Swapping antibody residues against a CsbD-like protein

The surface this antibody covers is a short loop and the helices flanking it, where a glycine, a proline and two tyrosines lie among charged side chains. It belongs to a CsbD-like domain-containing protein from Sandaracinus amylolyticus. All structures and binding effects here are computed, and none is measured.

Target sequence: MTWDDIAARWRQLKGQVKTEFGKLDDDTFDAIGGDRERLVAALEEKYGYPKEHAVQRVDSWVSRLDLRSRPASATATT

Starting antibody Fv: VH: QVQLQESGPGLVKPSETLSLTCTVSGGSISTGGILWGWIRQPPGKGLEWIGSINAEGSTYYNPSLKSRVTISVDTSKNQFSLKMNSMTAADTAVYYCARINNFEEEEEEGKIIRFVGYWGQGTLVTVSS VL: QSALTQPPSVSGAPGQRVAISCTGSSAHIGKGAAVHWYQQLPRTAPKLLIYGSDFRASGVPDRFSGSQSGTSASLVITGLQPEDEADYFCQSADGKTGALVFGTGTKVTVL

A model of the two together, with the target as the first chain:
């Protein structure tokens, strides 16, 4: 997923975002609005991460979103 | 960016109480996953952690100093403070306030990550003999 | 005993590699407590170099690296430069008490 895709789906992703980042309250979630830099800043504020650690955590989450949203060859195995 | 500035007297008489305040700017003292600490360094010597406090007021003290140390936080002023009673010449040191990152490592279960992300510039406190 | 043990000094010529050891009790480093490293230039406050055993803090050159194994951690400086002449401290924490435990310090001299 690109960050444009994430922003477009932000409200649909709320459950997954709050499961991954449980310290984000609803007001913080709304303020992020699917913006990568705002999510990074929210992790710094809520988790006490250094910026580079928050970036790594966000990028890891996005990587897992891509894997979960596109199961490889599910229709091709049969 | 987050900055810390110590303030307080640089000279303390023996047996008196040291009182220092740290003013936090560029960030909130209520930031999650942060401990606010005091660390000292006698001239030409190593670093000694004095104690820490979280935004809710929970304190952790160096056992060797605990009987004479009080750390407090004032979130409305974005400040935290150190009081140390019964000062002696052995307490002459540079005193640093510290923003201590405190979080659990995601990839290694139960591993606590606790380090000083930001230091104040330090203030020399001399105890007159 | 509340200090981590470091060599009092190490030295190297510009461009060389130096390594600084940090050893502690099994209650700290040996139980998987992360080790962090600070650089202290003369008459200045310490500055974070490495946290979480091997992560470089923002703005720290990649010639600085950290590692940890058993009861020991190491800071390595490659391509040693004159500005690297400083005191270096390791630090761990007691997860049970919240105590920060600093190393004894190592002076790095650039020849």
């Amino acid at each position: 997923m690109t960050w444009d895709d994430i922003a477009a789906r932000w409200r649909q992703l709320k459950g997954q975002v709050k499961t991954e980042f449980g310290k984000l309250d609803d007001d913080t979630f709304d303020a992020i609005g699917g913006d990568r830099e705002r999510l990074v800043a929210a992790l710094e504020e809520k988790y006490g991460y250094p910026k580079e650690h928050a970036v790594q955590r966000v990028d890891s989450w996005v990587s897992r979103l891509d894997l979960r949203s596109r199961p490889a060859s599910a229709t091709a195995t049969t | 960016q987050v900055q810390l500035q110590e303030s307080g007297p640089g000279l303390v008489k023996p047996s008196e109480t040291l009182s220092l305040t740290c003013t936090v700017s560029g960030g909130s003292i209520s930031t999650g996953g942060i401990l606010w600490g005091w660390i000292r360094q006698p001239p030409g010597k190593g670093l000694e952690w004095i104690g820490s406090i979280n935004a809710e007021g929970s304190t952790y003290y160096n056992p060797s100093l605990k009987s004479r140390v009080t750390i407090s936080v004032d979130t409305s002023k974005n400040q935290f403070s150190l009081k140390m009673n019964s000062m002696t010449a052995a307490d002459t040191a540079v005193y640093y306030c510290a923003r201590i990152n405190n979080f659990e490592e995601e990839e290694e279960e139960g591993k606590i990550i606790r380090f000083v992300g930001y230091w104040g510039q330090g203030t020399l406190v001399t105890v007159s003999s | 005993q509340s200090a981590l043990t470091q060599p009092p000094s190490v030295s190297g010529a510009p461009g060389q590699r130096v390594a600084i050891s940090c050893t502690g009790s099994s209650a700290h480093i040996g139980k998987g407590a992360a080790v962090h490293w600070y650089q202290q230039l003369p008459r200045t406050a310490p500055k974070l170099l490495i946290y979480g055993s091997d992560f470089r803090a923002s703005g720290v050159p990649d010639r600085f690296s950290g590692s940890q194994s058993g009861t020991s951690a190491s800071l390595v400086i490659t391509g040693l430069q004159p500005e690297d002449e400083a005191d270096y401290f390791c630090q761990s924490a007691d997860g049970k008490t919240g105590a920060l435990v600093f190393g004894t310090g190592t002076k790095v001299t650039v020849l």

Numbering runs sequentially along each chain. Antibody residues are marked heavy or light, and all others are the target's. Each design is built on the current lead, initially the starting antibody.

The first design is heavy G32Q/F103P. In CDR-H1, heavy Gly32 forms backbone hydrogen bonds with Glu45 and Gly48, while in CDR-H3, heavy Phe103 rests against Tyr49, Pro50 and His53. The model expects binding to fall sharply. No reliable pose emerges, perhaps because proline removes an aromatic face and constrains the loop, though either swap could be responsible.

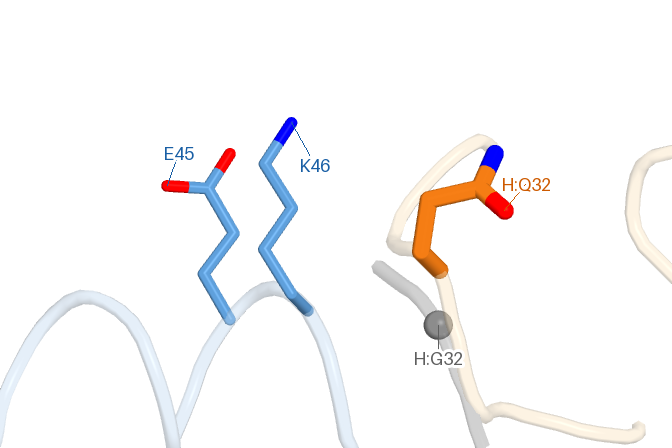
Heavy G32Q near Glu45 and Lys46, with the old residue gray, the new one orange and target residues blue. The close-ups each come from a single predicted structure, whose polar contacts are dashed; the text goes by what most predictions agree on, which may be fewer bonds.

Heavy G32E/G33A/A55Y changes the same glycine, along with heavy Gly33, which grazes Lys46, Tyr47 and Gly48, and heavy Ala55 in CDR-H2, which has no lasting contact. Predicted binding is about on par with the current lead, which stays. Heavy Glu32 forms a salt bridge with Lys46, heavy Ala33 meets Tyr47, and heavy Tyr55 finds no partner. Losing the glycine's backbone bonds may offset these gains.

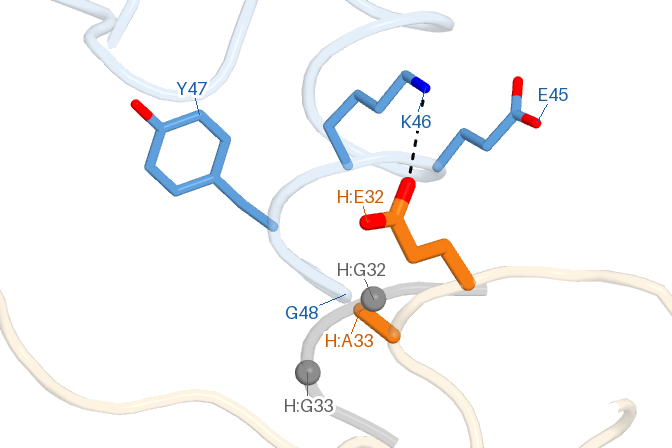
Heavy G32E/G33A beside Glu45, Lys46, Tyr47 and Gly48.

Heavy G32R/F103R/E106M replaces the backbone-bonded glycine, the ring over Pro50 and a CDR-H3 glutamate paired with Arg57. In the model, this renders the binder far less sticky. Its placement is uncertain, but removing an acid and adding two arginines near Lys46 and Arg57 plausibly creates repulsion.

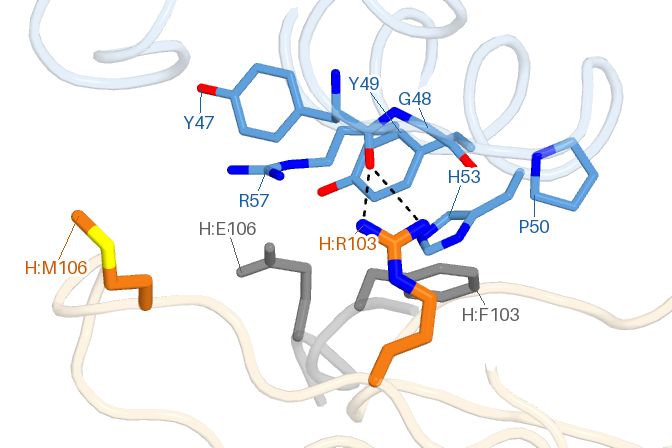
Heavy F103R/E106M with Tyr49, Pro50, His53 and Arg57.

Next comes heavy N101Q/E106Q with light S58L. Heavy Asn101 hydrogen-bonds to the Gly48 backbone, heavy Glu106 pairs with Arg57, and light Ser58 in CDR-L2 brushes Glu52. Binding is expected to drop steeply, and no dependable pose results. A longer amide may overshoot Gly48, and a neutral one cannot keep the salt bridge.

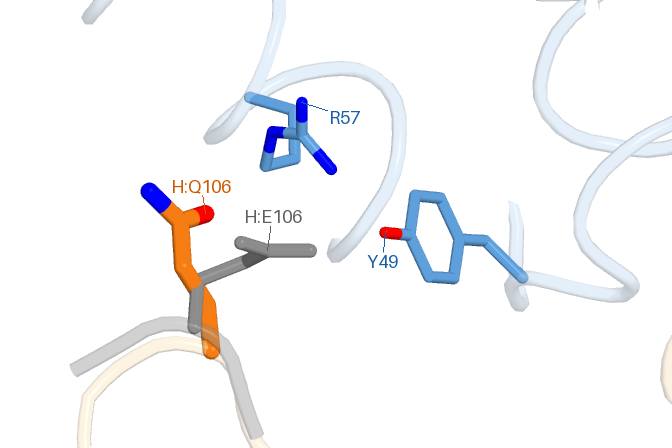
Heavy E106Q near Tyr49 and Arg57.

Heavy T31R changes a CDR-H1 threonine lying against Glu45. The binder is predicted to be tighter, and this becomes the current lead. Heavy Arg31 keeps that contact and adds a hydrogen bond to the Glu44 backbone. Its reach and positive charge probably suit this acidic end of the helix.

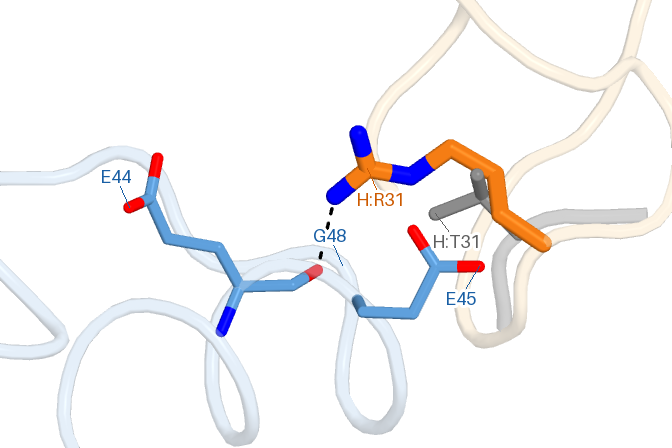
Heavy T31R with Glu44, Glu45 and Gly48.

Heavy S30K/I113F alters positions in CDR-H1 and CDR-H3 that have no regular contact with the target. The pair makes the modelled binder stickier and is carried forward. Heavy Phe113 and light Phe55 now meet His53, although light Tyr51 lets go of Glu52. Heavy Lys30 stays free, so ring packing is a plausible explanation, but the lysine's charge could also contribute.

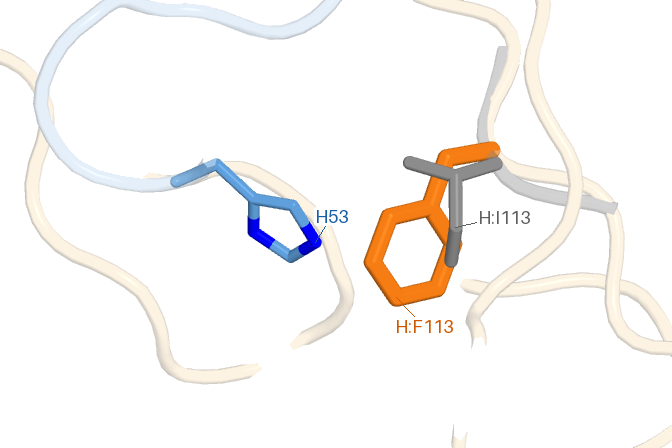
Heavy I113F beside His53.

In heavy G33A/N102R/G117Y, heavy Gly33 starts out skimming Lys46 through Gly48. In CDR-H3, heavy Asn102 grazes Tyr47 and heavy Gly117 has no steady partner. The model expects binding to rise, and all three swaps join the current lead. Heavy Tyr117 lies against Pro50 and Glu52 and hydrogen-bonds to the latter. Heavy Ala33 meets Tyr47 and takes over the backbone bond to Glu45 from heavy Gly32, while heavy Arg102 remains peripheral. Salt bridges also form from heavy Lys30 to Glu45 and from heavy Glu104 to Lys23. Filling space beside Pro50 probably helps, though the gain belongs to the set.

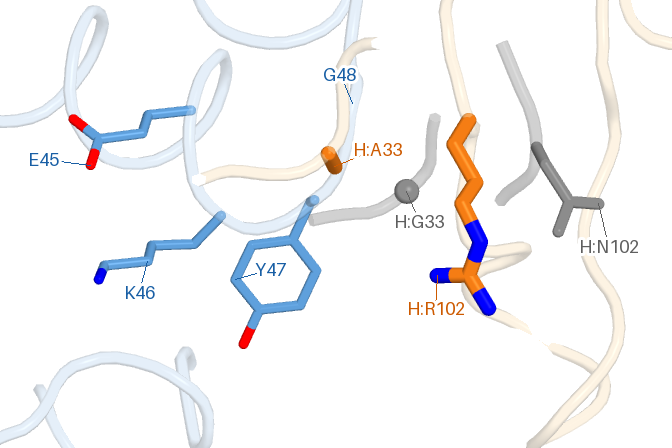
Heavy G33A/N102R near Glu45, Lys46, Tyr47 and Gly48.

Heavy N101Q/F103Y lengthens the amide bonded to Gly48 and adds a hydroxyl to the ring against Tyr49, Pro50 and His53. The binder is predicted to be far looser, with no trustworthy pose. Both swaps are conservative, which suggests that at least one position has little spare room.

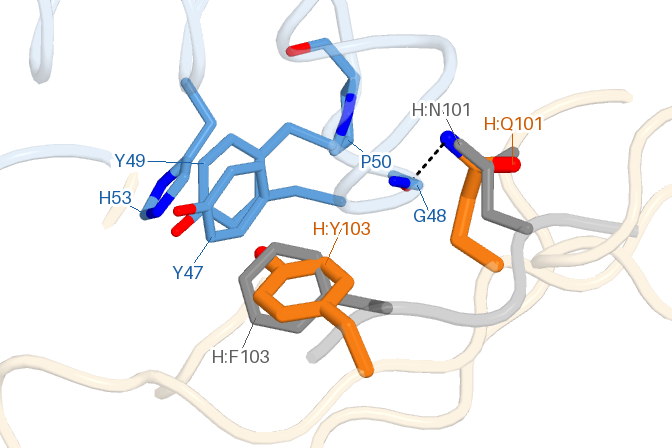
Heavy N101Q/F103Y with Gly48, Tyr49, Pro50 and His53.

Heavy F103Y/Y117F adds that same hydroxyl while removing one from heavy Tyr117, which touches Pro50 and bonds to Glu52. The computed binder becomes much less sticky and cannot be placed with confidence. Crowding at the first site, a lost hydrogen bond at the second, or both could account for it.

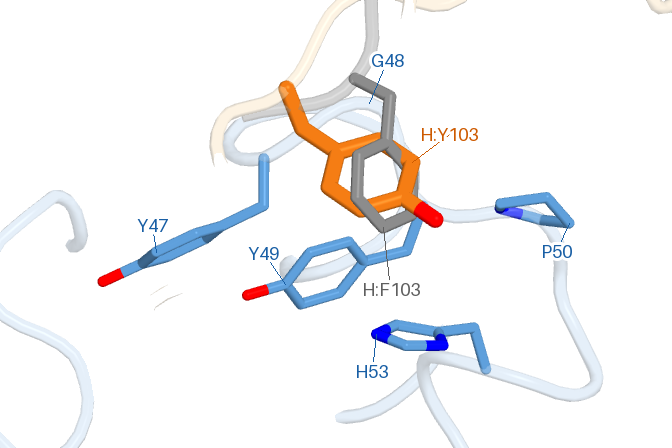
Heavy F103Y near Tyr49, Pro50 and His53.

Heavy Y117L changes only the tyrosine against Pro50 and Glu52. The model expects binding to fall a long way. Leucine still reaches Pro50 but loses Glu52, and the salt bridge from heavy Glu106 to Arg57 also goes. A hydrophobic contact alone seems insufficient here.

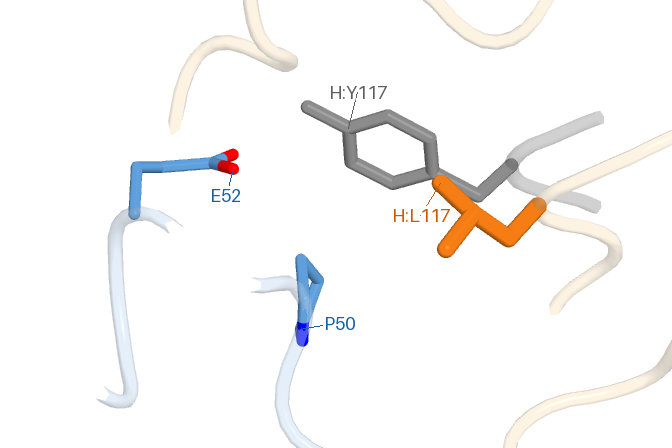
Heavy Y117L beside Pro50 and Glu52.

Heavy F115I with light S58W replaces a CDR-H3 ring on Pro50 and a serine that now has a backbone hydrogen bond with Glu52. Predicted binding is far looser than in the current lead. Both new residues merely graze those partners, and heavy Lys30 and heavy Ala33 lose their bonds to Glu45. Isoleucine may lack the reach, and tryptophan may be too bulky.

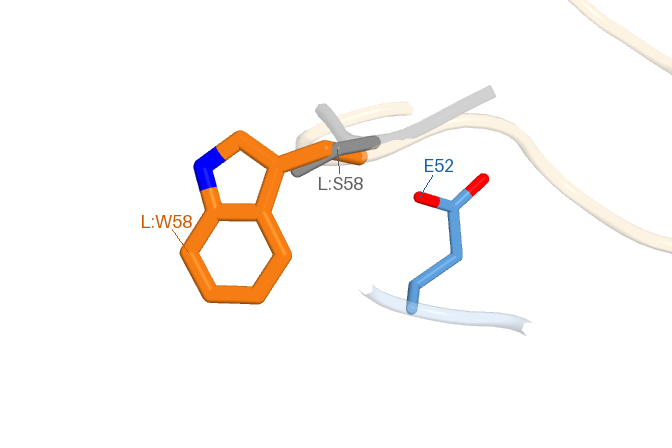
Light S58W beside Glu52.

Heavy G32A/N101F comes with light Y51R. Heavy Gly32 now only brushes Glu45, heavy Asn101 bonds to Gly48, and light Tyr51, a framework residue, touches Pro50 and again bonds to Glu52. These swaps leave the modelled binder far less sticky, without a settled pose. Phenylalanine cannot supply the amide's hydrogen bond, which is one of several possible causes.

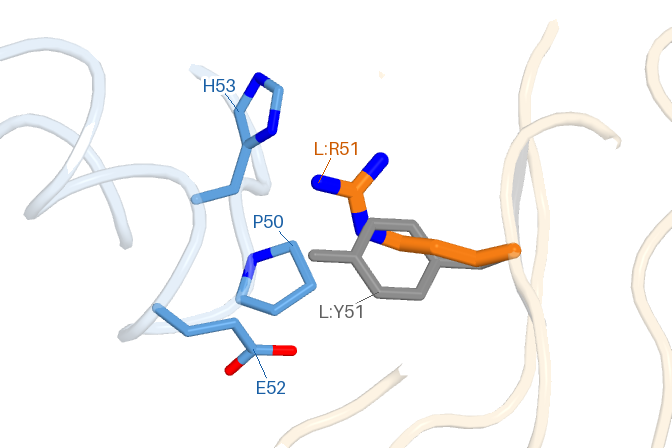
Light Y51R, overlaid on the earlier design's pose, with Pro50, Glu52 and His53.

Light Y51Q alone replaces that tyrosine at Pro50 and Glu52. Binding is expected to fall sharply, and no reliable pose is found. Glutamine can still form hydrogen bonds, so the ring's shape and reach probably matter.

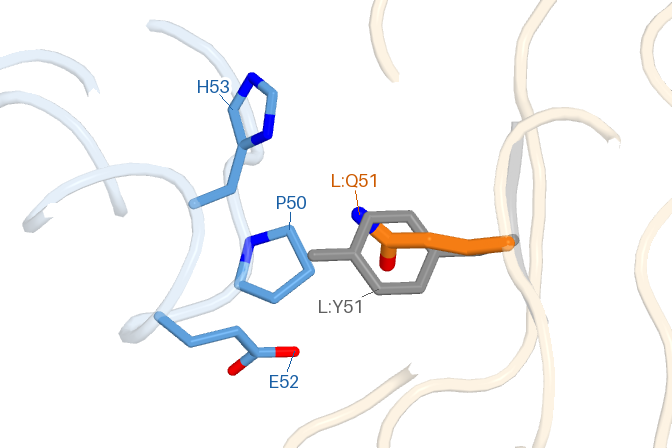
Light Y51Q, overlaid on the earlier design's pose, near Pro50, Glu52 and His53.

Heavy Y117V puts a short, branched side chain in place of the other tyrosine at Pro50 and Glu52. The prediction is a much looser binder. Valine holds neither partner, reinforcing the idea that this position needs both length and a polar tip.

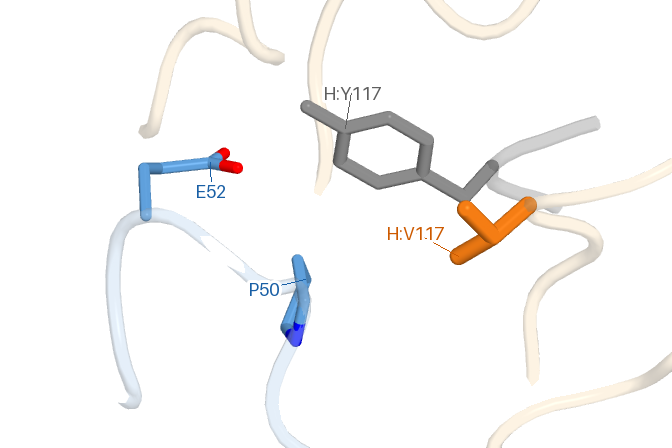
Heavy Y117V with Pro50 and Glu52.

Heavy G32E returns on its own, replacing the glycine that brushes Glu45. It renders the binder stickier in the model and enters the current lead. Heavy Glu32 forms a salt bridge with Lys46 and a backbone hydrogen bond with Glu45, despite their like charges. Heavy Arg31 takes over the Glu45 salt bridge from heavy Lys30, possibly easing that repulsion, while heavy Ala33 loosens its contacts. Unlike in the earlier design with this swap, the glycine has no backbone bonds left to lose, which may explain the difference.

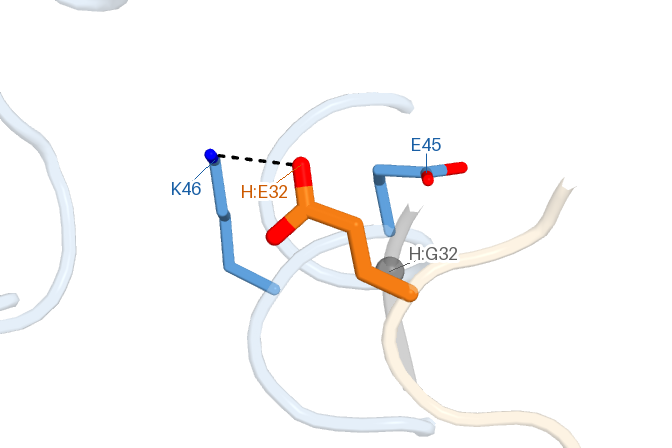
Heavy G32E beside Glu45 and Lys46.

Heavy F115P exchanges a ring resting on Pro50 for proline. The model expects a large fall in binding. That contact disappears, as do the heavy Glu104 salt bridge to Lys23 and the light Tyr51 hydrogen bond to Glu52. Like isoleucine, proline probably covers Pro50 poorly, and it may also distort CDR-H3.

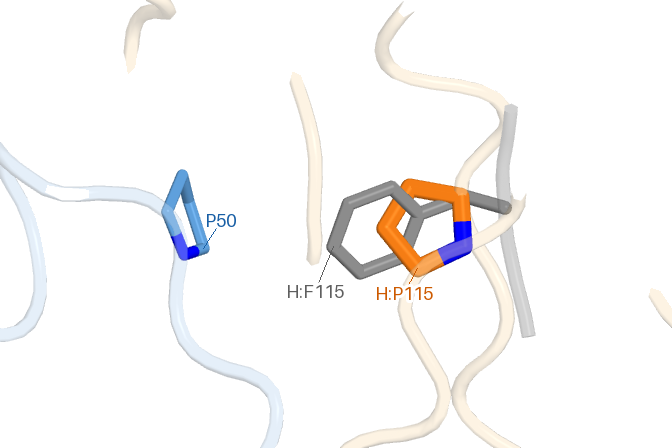
Heavy F115P beside Pro50.

Heavy Y117D with light Y51H changes both tyrosines that touch Pro50 and bond to Glu52. The binder is predicted to be far looser, and its pose is unresolved. Aspartate may repel Glu52, and histidine may be too short to replace tyrosine.

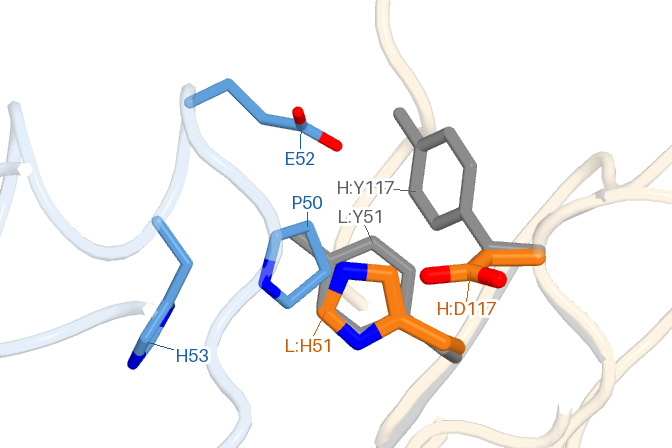
Heavy Y117D and light Y51H, overlaid on the earlier design's pose, with Pro50, Glu52 and His53.

Heavy A33G/R114S is paired with light S53D. Heavy Ala33 skims Glu44 through Gly48, while heavy Arg114 in CDR-H3 and light Ser53 in CDR-L2 have no lasting contacts. The modelled binder becomes much less sticky. Heavy Gly33 grazes only Gly48 and heavy Glu32 loses Glu45, although heavy Arg31 regains its bond to Glu44. These shifts hardly explain so large a loss, and loop flexibility or the more negative charge may contribute.

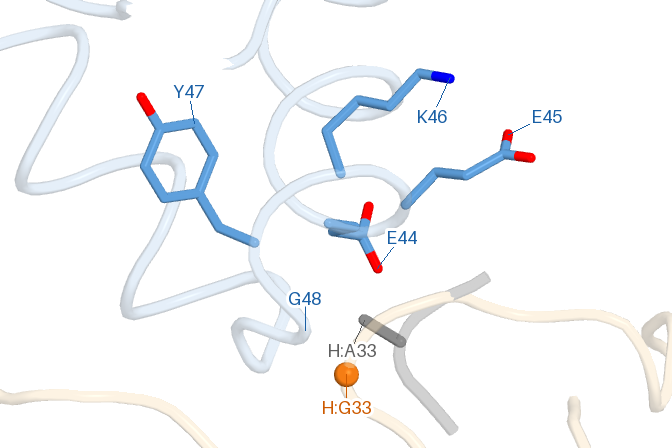
Heavy A33G beside the stretch from Glu44 to Gly48.

The best design carries heavy S30K/T31R/G32E/G33A/N102R/I113F/G117Y and an unchanged light chain. It is predicted to bind far better than the start, with a confidently modelled interface.

Final sequence: VH: QVQLQESGPGLVKPSETLSLTCTVSGGSIKREAILWGWIRQPPGKGLEWIGSINAEGSTYYNPSLKSRVTISVDTSKNQFSLKMNSMTAADTAVYYCARINRFEEEEEEGKIFRFVYYWGQGTLVTVSS VL: QSALTQPPSVSGAPGQRVAISCTGSSAHIGKGAAVHWYQQLPRTAPKLLIYGSDFRASGVPDRFSGSQSGTSASLVITGLQPEDEADYFCQSADGKTGALVFGTGTKVTVL

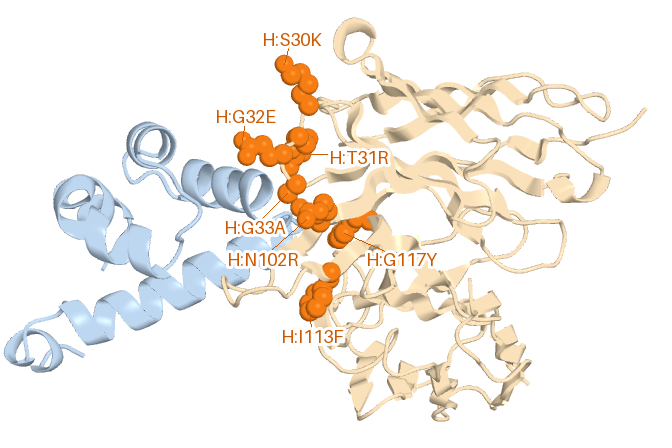
The final complex, with the target pale blue, the binder pale orange and the changed side chains as orange spheres.

Against this target, the predictions favor aromatic rings around Pro50 and His53: phenylalanine at heavy 103 and 115, and tyrosine at heavy 117 and light 51, where it also hydrogen-bonds to Glu52. They favor complementary charges at the edge, with heavy Arg31 facing Glu45 and heavy Glu32 facing Lys46. The best model also keeps heavy Asn101 on the Gly48 backbone, heavy Glu104 at Lys23, heavy Glu106 at Arg57 and a small light Ser58 at Glu52.

Single swaps argue against smaller, nonaromatic residues at heavy 115, heavy 117 and light 51. Enlarging heavy Asn101 or replacing heavy Phe103, even with tyrosine, also looks unfavorable in the predictions, though that evidence comes only from combined swaps.